Nanobody variants against a cyanobacterial DUF721 domain-containing protein

The site on this DUF721 domain-containing protein from Cyanobacteriota posed a problem of mixed chemistry: its helices carried oily side chains beside charged ones, and covering the former risked cutting the latter off from water. All structures were modeled, and every statement about binding is a prediction drawn from them, with nothing measured.

Target sequence: MNWFAQLTRLILDFYRENPVELRQLQGLKACRLSRRWGVLRIECRDRQVAETLLAAQDLLKEPISELRIAHQINILVNGVLISSLVVDPTKLTFS

Starting nanobody: EVQLVESGGGLVQAGGSLRLFCAASGFTVSDYTVAWLRQAPGKRREWVAMIVKTGETYYADSVKDRFTISRDNAKNTVSLQMNSLKPEDTAIYFCAAMPGRRGGGSWRFQHWGQGTQVTVSS

In silico complex, binder last:
């Protein structure tokens, strides 16, 4: 399995025990993920899928931040950038 | 009560192999997402490999196809087989456990071992 197919499952697995949260991210299955230069690119099937993910952006960001997968998430439809999300560099204390 | 103890670290030549072990007490490893993370000198701690409750495994891109995480429920351990080691794999390796997210709380690795040193010489 390629790394990007693994990444979709990994993100959804973060929420596998919380069906309310998991349902909000199901649109990710209708997307193609890639990563380049620390930016996670999410190519969504259509604008409605993209808007669903944007409404759940805090849930989307959390596993990316915890696993340090990317510092930015770009959400696209048909190659057109819909939104660019900054992933907070850390919520961790350095003590 | 809850403890994670890493072992199996050491010095190895580039191209060599090591197997790390993480022994858990006070909880059952199959009830948690268990991960290996590492911290190289002067760098932040980074995720390396993860095994979730269902047994599915995930790897950081830098170690994919070289490292294999596995779980032994009878021994309550998680292990990391590291092959084709490179000097950039030199780090302290930590075993950590992350409970499932409940009620909308944040995901965090809440139980950590003390770490085991892996040094890969060129």
């Amino acid at each position: 399995m390629n790394w990007f197919a693994q990444l979709t499952r990994l993100i959804l697995d973060f929420y596998r025990e919380n069906p309310v949260e998991l349902r909000q991210l199901q649109g990710l299955k209708a997307c193609r993920l890639s990563r380049r230069w620390g930016v996670l690119r999410i190519e969504c099937r259509d604008r409605q899928v993209a808007e669903t993910l944007l409404a759940a952006q805090d849930l989307l960001k959390e596993p990316i931040s915890e696993l340090r997968i990317a510092h930015q998430i770009n959400i696209l439809v048909n190659g057109v950038l819909i939104s660019s999300l900054v992933v907070d560099p850390t919520k961790l204390t350095f003590s | 009560e809850v403890q994670l103890v890493e072992s199996g670290g050491g010095l190895v030549q580039a191209g060599g192999s090591l197997r790390l072990f993480c022994a858990a007490s006070g909880f059952t490893v199959s009830d948690y997402t268990v991960a290996w993370l590492r911290q190289a000198p002067g760098k932040r701690r980074e995720w390396v490999a993860m095994i979730v409750k269902t047994g599915e495994t995930y790897y950081a891109d830098s170690v994919k196809d070289r490292f294999t995480i596995s779980r032994d429920n009878a021994k309550n351990t998680v292990s990391l087989q590291m092959n084709s080691l490179k000097p950039e794999d030199t780090a302290i390796y930590f075993c950590a456990a992350m409970p499932g997210r409940r009620g909308g709380g944040s995901w965090r690795f809440q139980h950590w071992g003390q770490g085991t040193q892996v040094t890969v010489s060129s």

Residues are numbered sequentially along each chain, without an antibody scheme. Mutations always belong to the binder.

The first variant carried V52→M in CDR2, where valine only grazed target D13. Predicted binding was far stronger, and this became the best design so far. Methionine lay against D13, its extra length probably closing a gap.

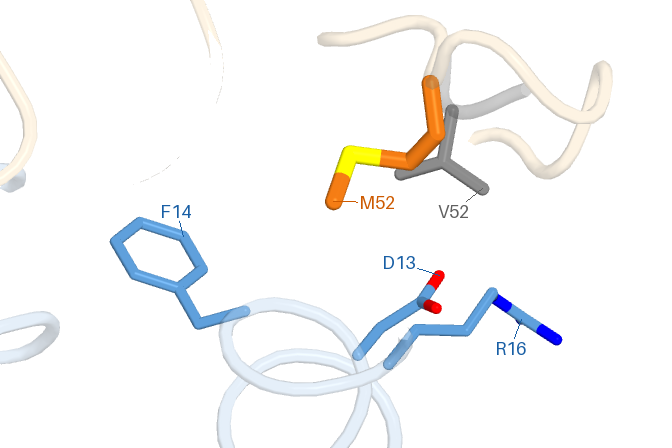
V52→M near target D13, F14 and R16, with the old side chain gray, the new one orange and target residues blue. Only one of the repeated predictions is pictured each time, with dashes for its possible hydrogen bonds; the text goes by what most predictions agree on, which may be fewer bonds.

K53→R/F109→R replaced a CDR2 lysine paired with target E17 and a CDR3 phenylalanine resting on target L67. It ranked lower. In a shifted pose, R53 paired with target D13 but approached the target's positive R16, while R109 found no steady partner. Repulsion or lost packing could have been responsible.

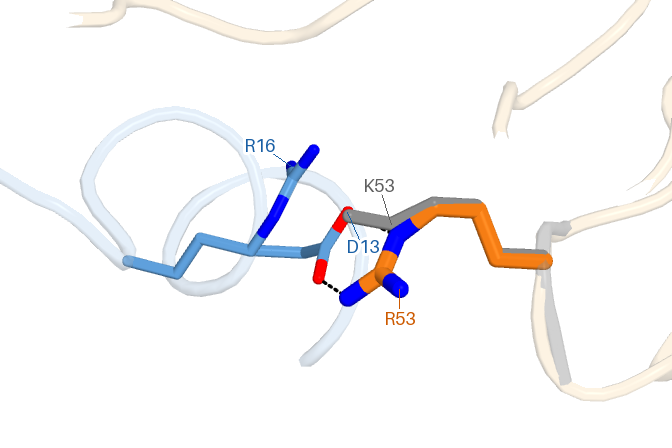
K53→R near target D13 and R16, with the old binder laid onto the new pose.

In E56→D/Y58→P/G105→R/F109→L, the CDR2 tyrosine had covered target Q6, R9, L10 and D13, hydrogen-bonding to D13. E56 had brushed target R9, D13 and R16, G105 had skimmed E62, and F109 had touched L67. Computed binding was about unchanged. The binder sat differently, with D56 bridging to target R9 and P58 against W3, so this said little about proline in the original pose.

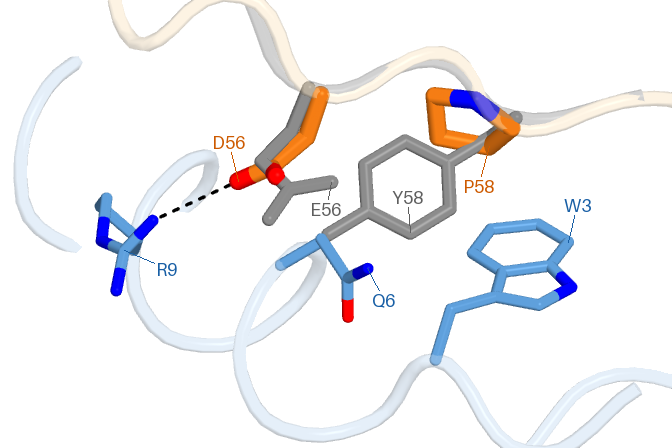
Y58→P/E56→D near target W3, Q6 and R9, with the old binder laid onto the new pose.

Y58→S/R108→K changed the same tyrosine and a CDR3 arginine that scarcely reached target E66. The variant ranked far lower. It could not be placed reliably on the target, so the missing ring was only a suspected cause.

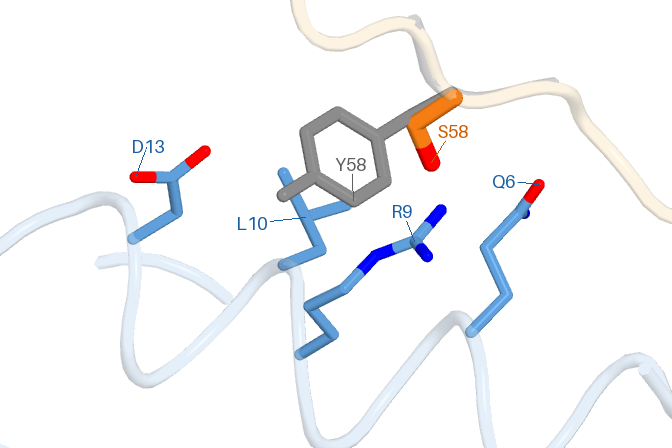
Y58→S near target Q6, R9, L10 and D13, with the variant laid onto the earlier pose.

T33→I/G105→R altered a CDR1 threonine without a steady contact and the CDR3 glycine beside target E62. Computed binding went up, and both mutations were kept. Neither new residue held the target steadily, leaving the gain without a direct explanation, although binder R45 gained a backbone hydrogen bond to target R68 and binder K53 packed against E17.

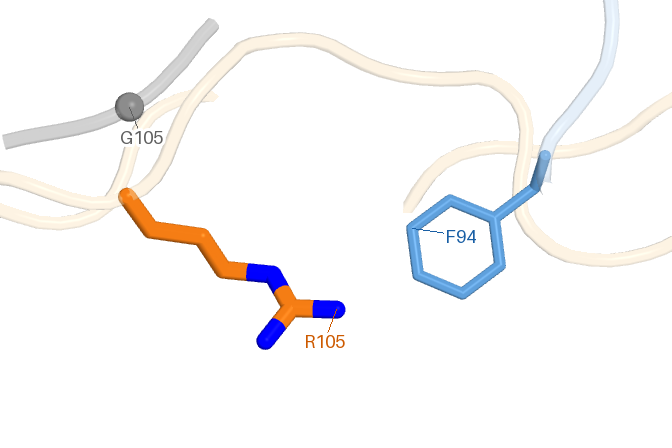
G105→R with target F94.

In K53→R/T54→G/G103→R/W107→F, the old residues had met target E17, R16, N18 (faintly) and F14, respectively. The ranking held about level, and the mutations were dropped. F107 reached target F14, Y15 and E62, while binder R101 lost its salt bridge to target E21. Gains and losses may have cancelled.

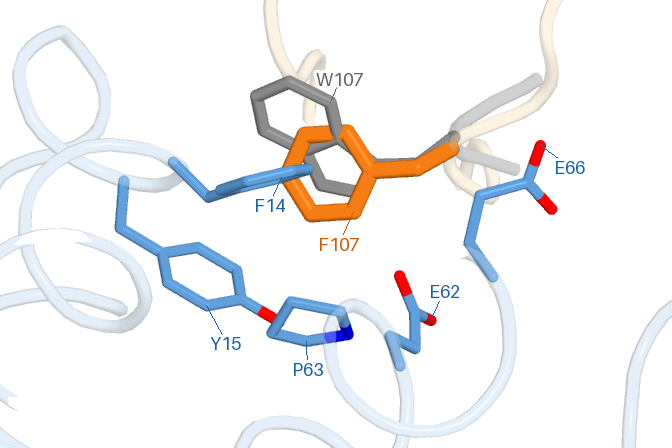
W107→F near target F14, Y15, E62, P63 and E66.

M52→V shortened the side chain lying against target D13. Predicted binding was far weaker. Valine again hardly reached D13, supporting the inference that this position needed more bulk.

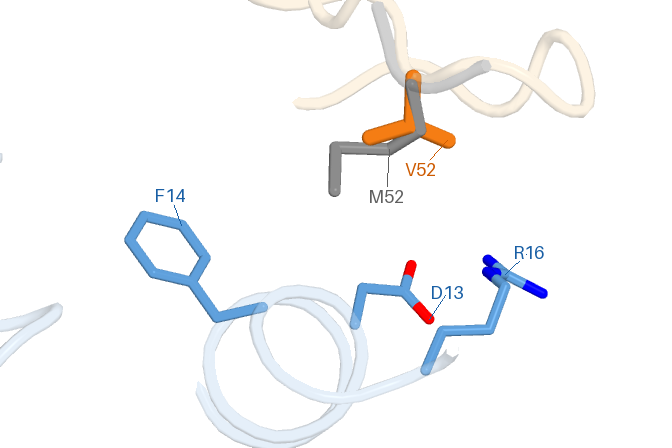
M52→V near target D13, F14 and R16.

E56→L/R101→M removed two charges. E56 had paired with target R9, while R101 in CDR3 had rested on target Y15 and formed salt bridges with E21 and E62. Computed binding went down sharply. L56 merely brushed target D13, and M101 target E17, suggesting that oily side chains were poor substitutes for these ion pairs.

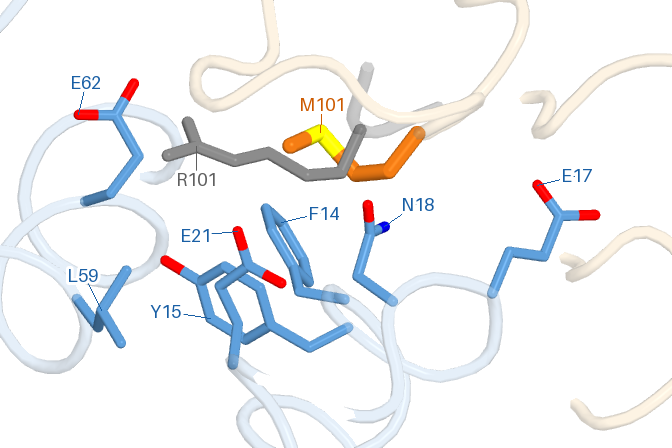
R101→M near target Y15, E17, E21 and E62.

M50→S/K53→R/R101→S/Q110→W changed that arginine again, along with a methionine against target L10, F14 and L67, the lysine at target E17 and an unengaged glutamine. It ranked far lower. The pose moved and W110 reached target L67, but both serines made only faint contact, probably being too short to replace what was lost.

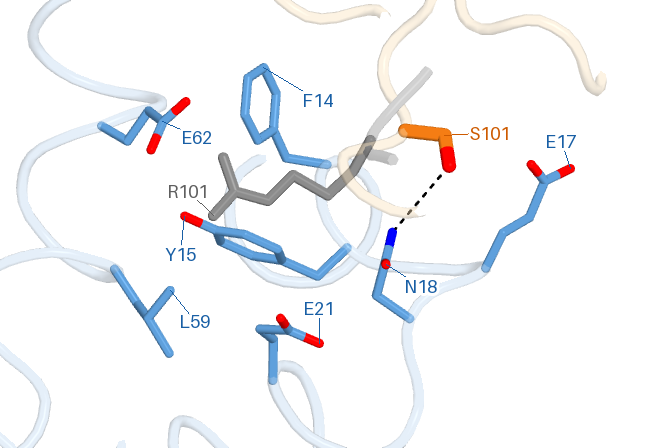
R101→S near target Y15, E17, N18, E21 and E62.

Before M52→F/R105→Q/W107→L/R108→K, M52 lay on target D13, R105 had no steady partner, W107 touched target F14 and R108 hydrogen-bonded to target T90. Predicted binding was stronger, making this the best design so far. F52 spread over target L10, D13 and F14. L107 fitted against target F14, Y15, E62 and P63, with a backbone hydrogen bond to E62, and K108 lay along E66. Binder I33 and M98 also closed on F14. Fuller burial of that ring plausibly helped, though no single mutation could be credited.

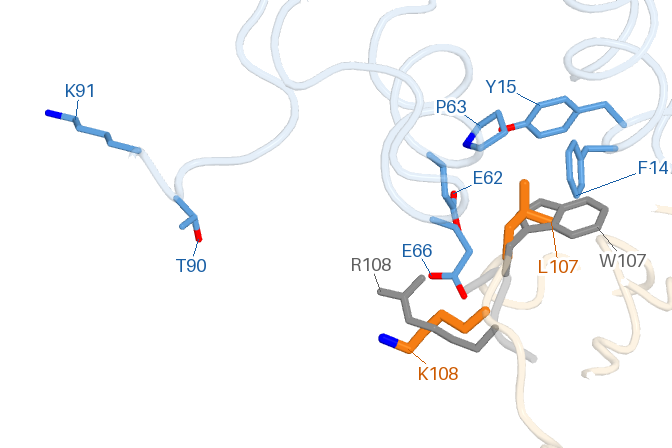
W107→L/R108→K near target F14, Y15, E62, P63, E66 and T90.

F52→I/R101→T replaced the ring over target L10, D13 and F14 and the arginine between target E21 and E62. Computed binding went far down. I52 retained only D13. T101 touched target Y15 and F14 and hydrogen-bonded to the F14 backbone, which apparently did not repay the lost packing and salt bridges.

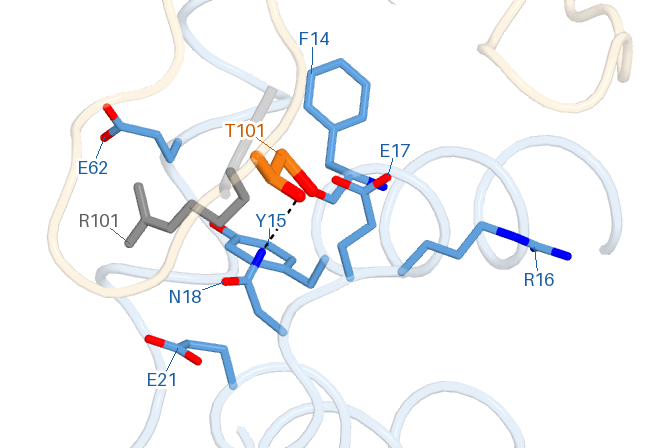
R101→T near target F14, Y15, E21 and E62.

F52→Y added a hydroxyl to the ring covering target L10, D13 and F14. This variant ranked lower. Tyrosine kept D13 and F14 but traded packing against L10 for a hydrogen bond to its backbone. Burying a polar group there may have cost more than the bond returned.

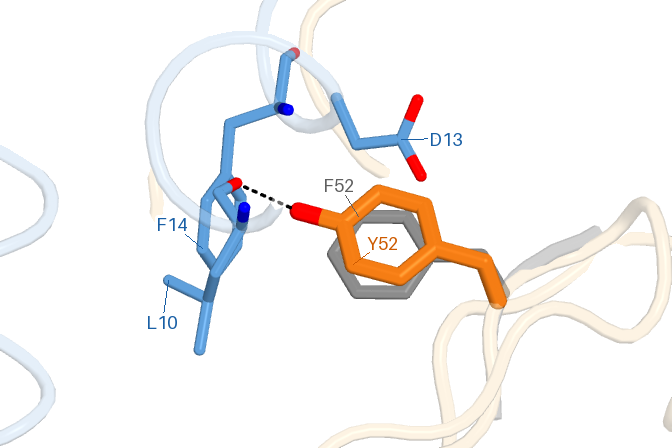
F52→Y near target L10, D13 and F14.

M50→L/Y58→Q/R101→H/Q105→N involved the methionine on target F14 and L67, the tyrosine bonded to D13, the arginine bridging E21 and E62, and a glutamine grazing E62. Predicted binding was weaker. L50 preserved its contacts and Q58 kept the hydrogen bond, but Q58 lost target Q6 and R9, and H101 formed no salt bridges. Those losses seemed the likeliest causes.

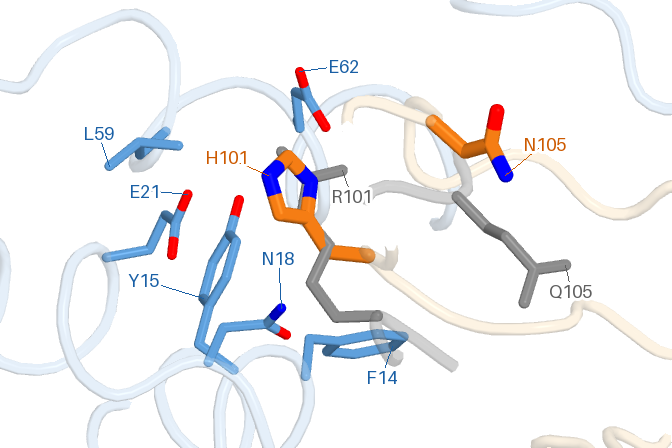
R101→H/Q105→N near target Y15, N18, E21 and E62.

Y58→V changed only the tyrosine spanning target Q6, R9, L10 and D13. It ranked far lower. Valine still touched Q6 and L10 but lost R9 and D13, implying that oiliness alone could not replace a long ring tipped with a hydrogen-bond donor.

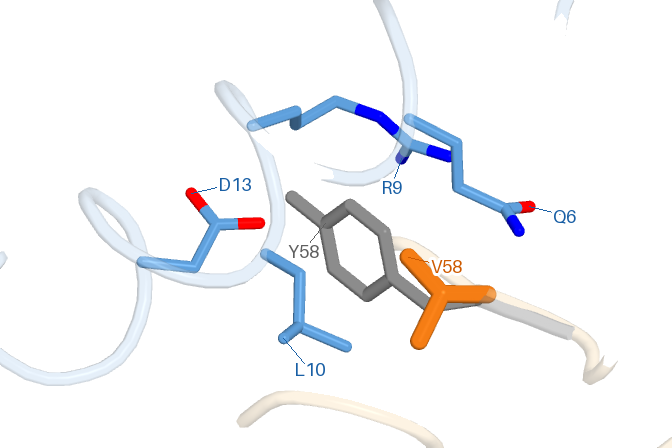
Y58→V near target Q6, R9, L10 and D13.

T54→V swapped a hydroxyl for a methyl on a CDR2 residue touching target R16. Computed binding hardly moved, and threonine was retained. Valine made the same contact, so the hydroxyl appeared dispensable.

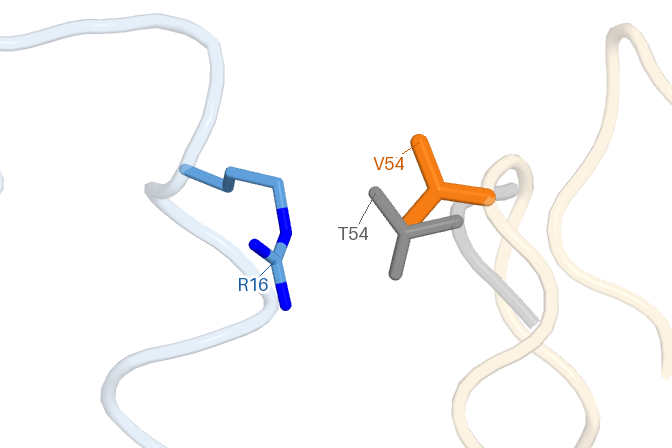
T54→V near target R16.

E56→D/L107→H altered a glutamate loosely near target R9 and D13 and the leucine among target F14, Y15, E62 and P63. Predicted binding was weaker. H107 added hydrogen bonds but lost P63, and binder I33 left F14. D56 paired with target R16 but sat near the negative D13. Poorer packing or repulsion may have outweighed the new bonds.

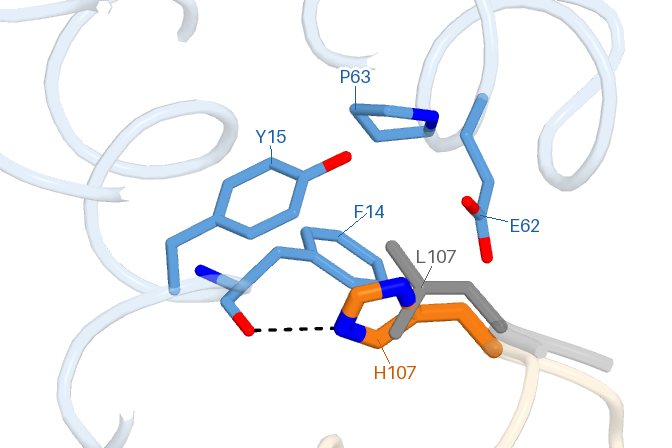
L107→H near target F14, Y15, E62 and P63.

F52→L/T54→F/R101→Y/K108→R replaced the ring over target L10, D13 and F14, the threonine at R16, the arginine at E21 and E62, and the lysine at E66. Computed binding went down steeply. L52 held only D13, and Y101 met target Y15 and N18 without salt bridges. As with F52→I/R101→T, losing both ring and charge was the probable reason.

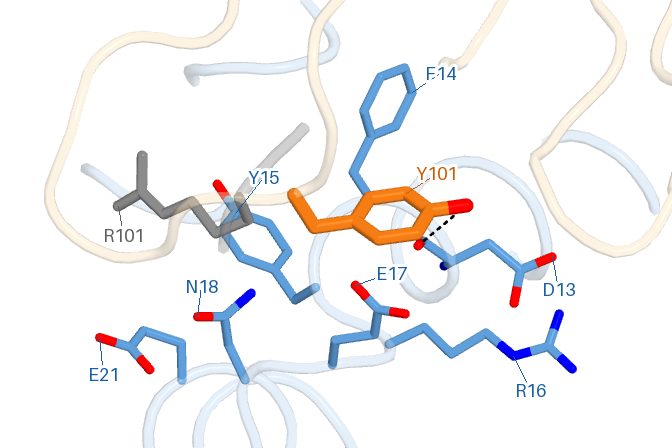
R101→Y near target Y15, N18 and E21.

Y59→R/L107→Y changed a tyrosine with backbone hydrogen bonds to target W3 and Q6, plus the leucine among target F14, Y15, E62 and P63. The pair ranked far lower. R59 kept those bonds, whereas Y107 lost Y15 and P63, hinting that its ring fitted badly, though the two effects were not separated.

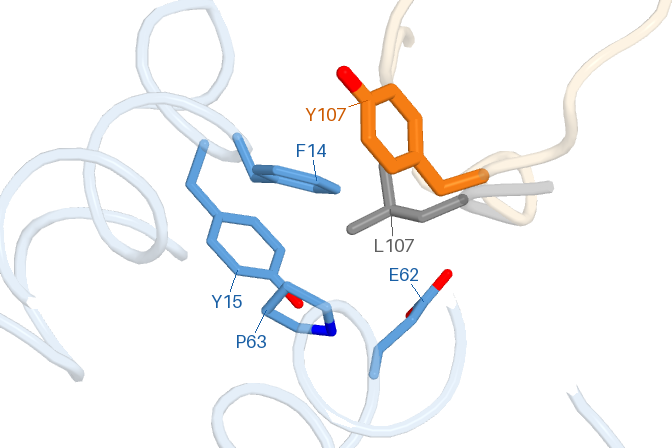
L107→Y near target F14, Y15, E62 and P63.

K53→N/R101→L/L107→H/F109→Y changed that leucine, the partners of target E17, E21 and E62, and a phenylalanine against target E66 and L67. Predicted binding was far weaker. The pose shifted, leaving L101 on target D13 and F14, H107 on F14 alone, and N53 and Y109 largely disengaged. Lost ion pairs and packing probably both contributed.

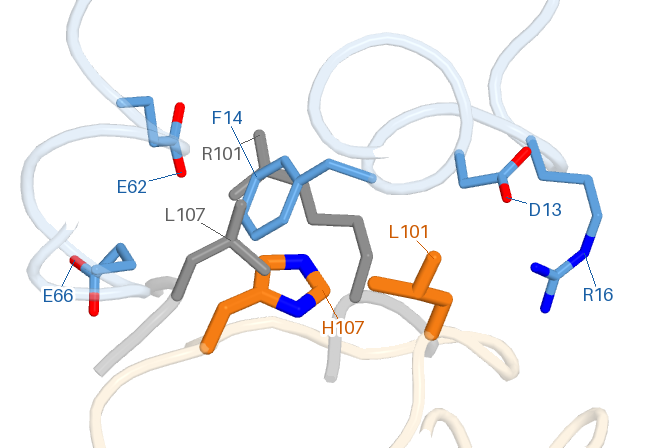
R101→L/L107→H near target D13, F14 and E62, with the old binder laid onto the new pose.

The best design overall came from M52→F/R105→Q/W107→L/R108→K. It differed from the start by T33→I/V52→F/G105→Q/W107→L/R108→K, ranked far higher, and had a confidently modeled interface.

Final sequence: EVQLVESGGGLVQAGGSLRLFCAASGFTVSDYIVAWLRQAPGKRREWVAMIFKTGETYYADSVKDRFTISRDNAKNTVSLQMNSLKPEDTAIYFCAAMPGRRGGQSLKFQHWGQGTQVTVSS

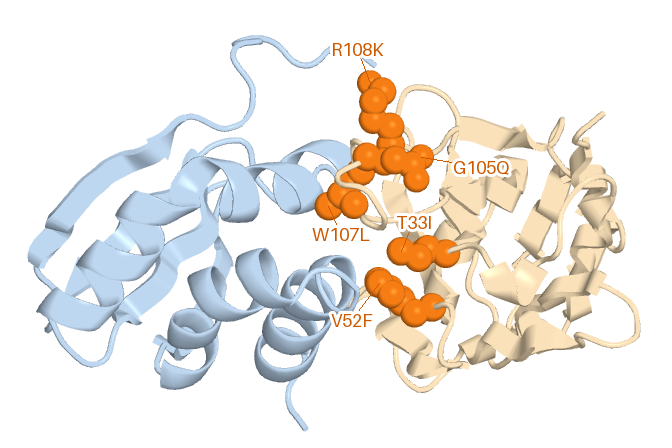
The final complex, with the target pale blue, the binder pale orange and side chains that differ from the start as orange spheres.

The predictions favored close nonpolar cover over target L10, F14 and L67, supplied by binder I33, W47, M50, F52, M98, L107 and F109. At position 52, methionine outranked valine and phenylalanine outranked tyrosine, pointing to a large side chain without a polar tip. Leucine appeared to suit position 107, although that position was never changed alone.

Around that core, the models preferred binder Y58 stretched along the helix to target D13, and positive residues at 101 and 53 facing target E21, E62 and E17. Position 54 accepted threonine or valine. The changes to avoid, by these predictions, were valine at 52 or 58 and the replacement of R101, which came with a lower rank every time, though always alongside other mutations. New hydrogen bonds did not appear to make up for lost packing.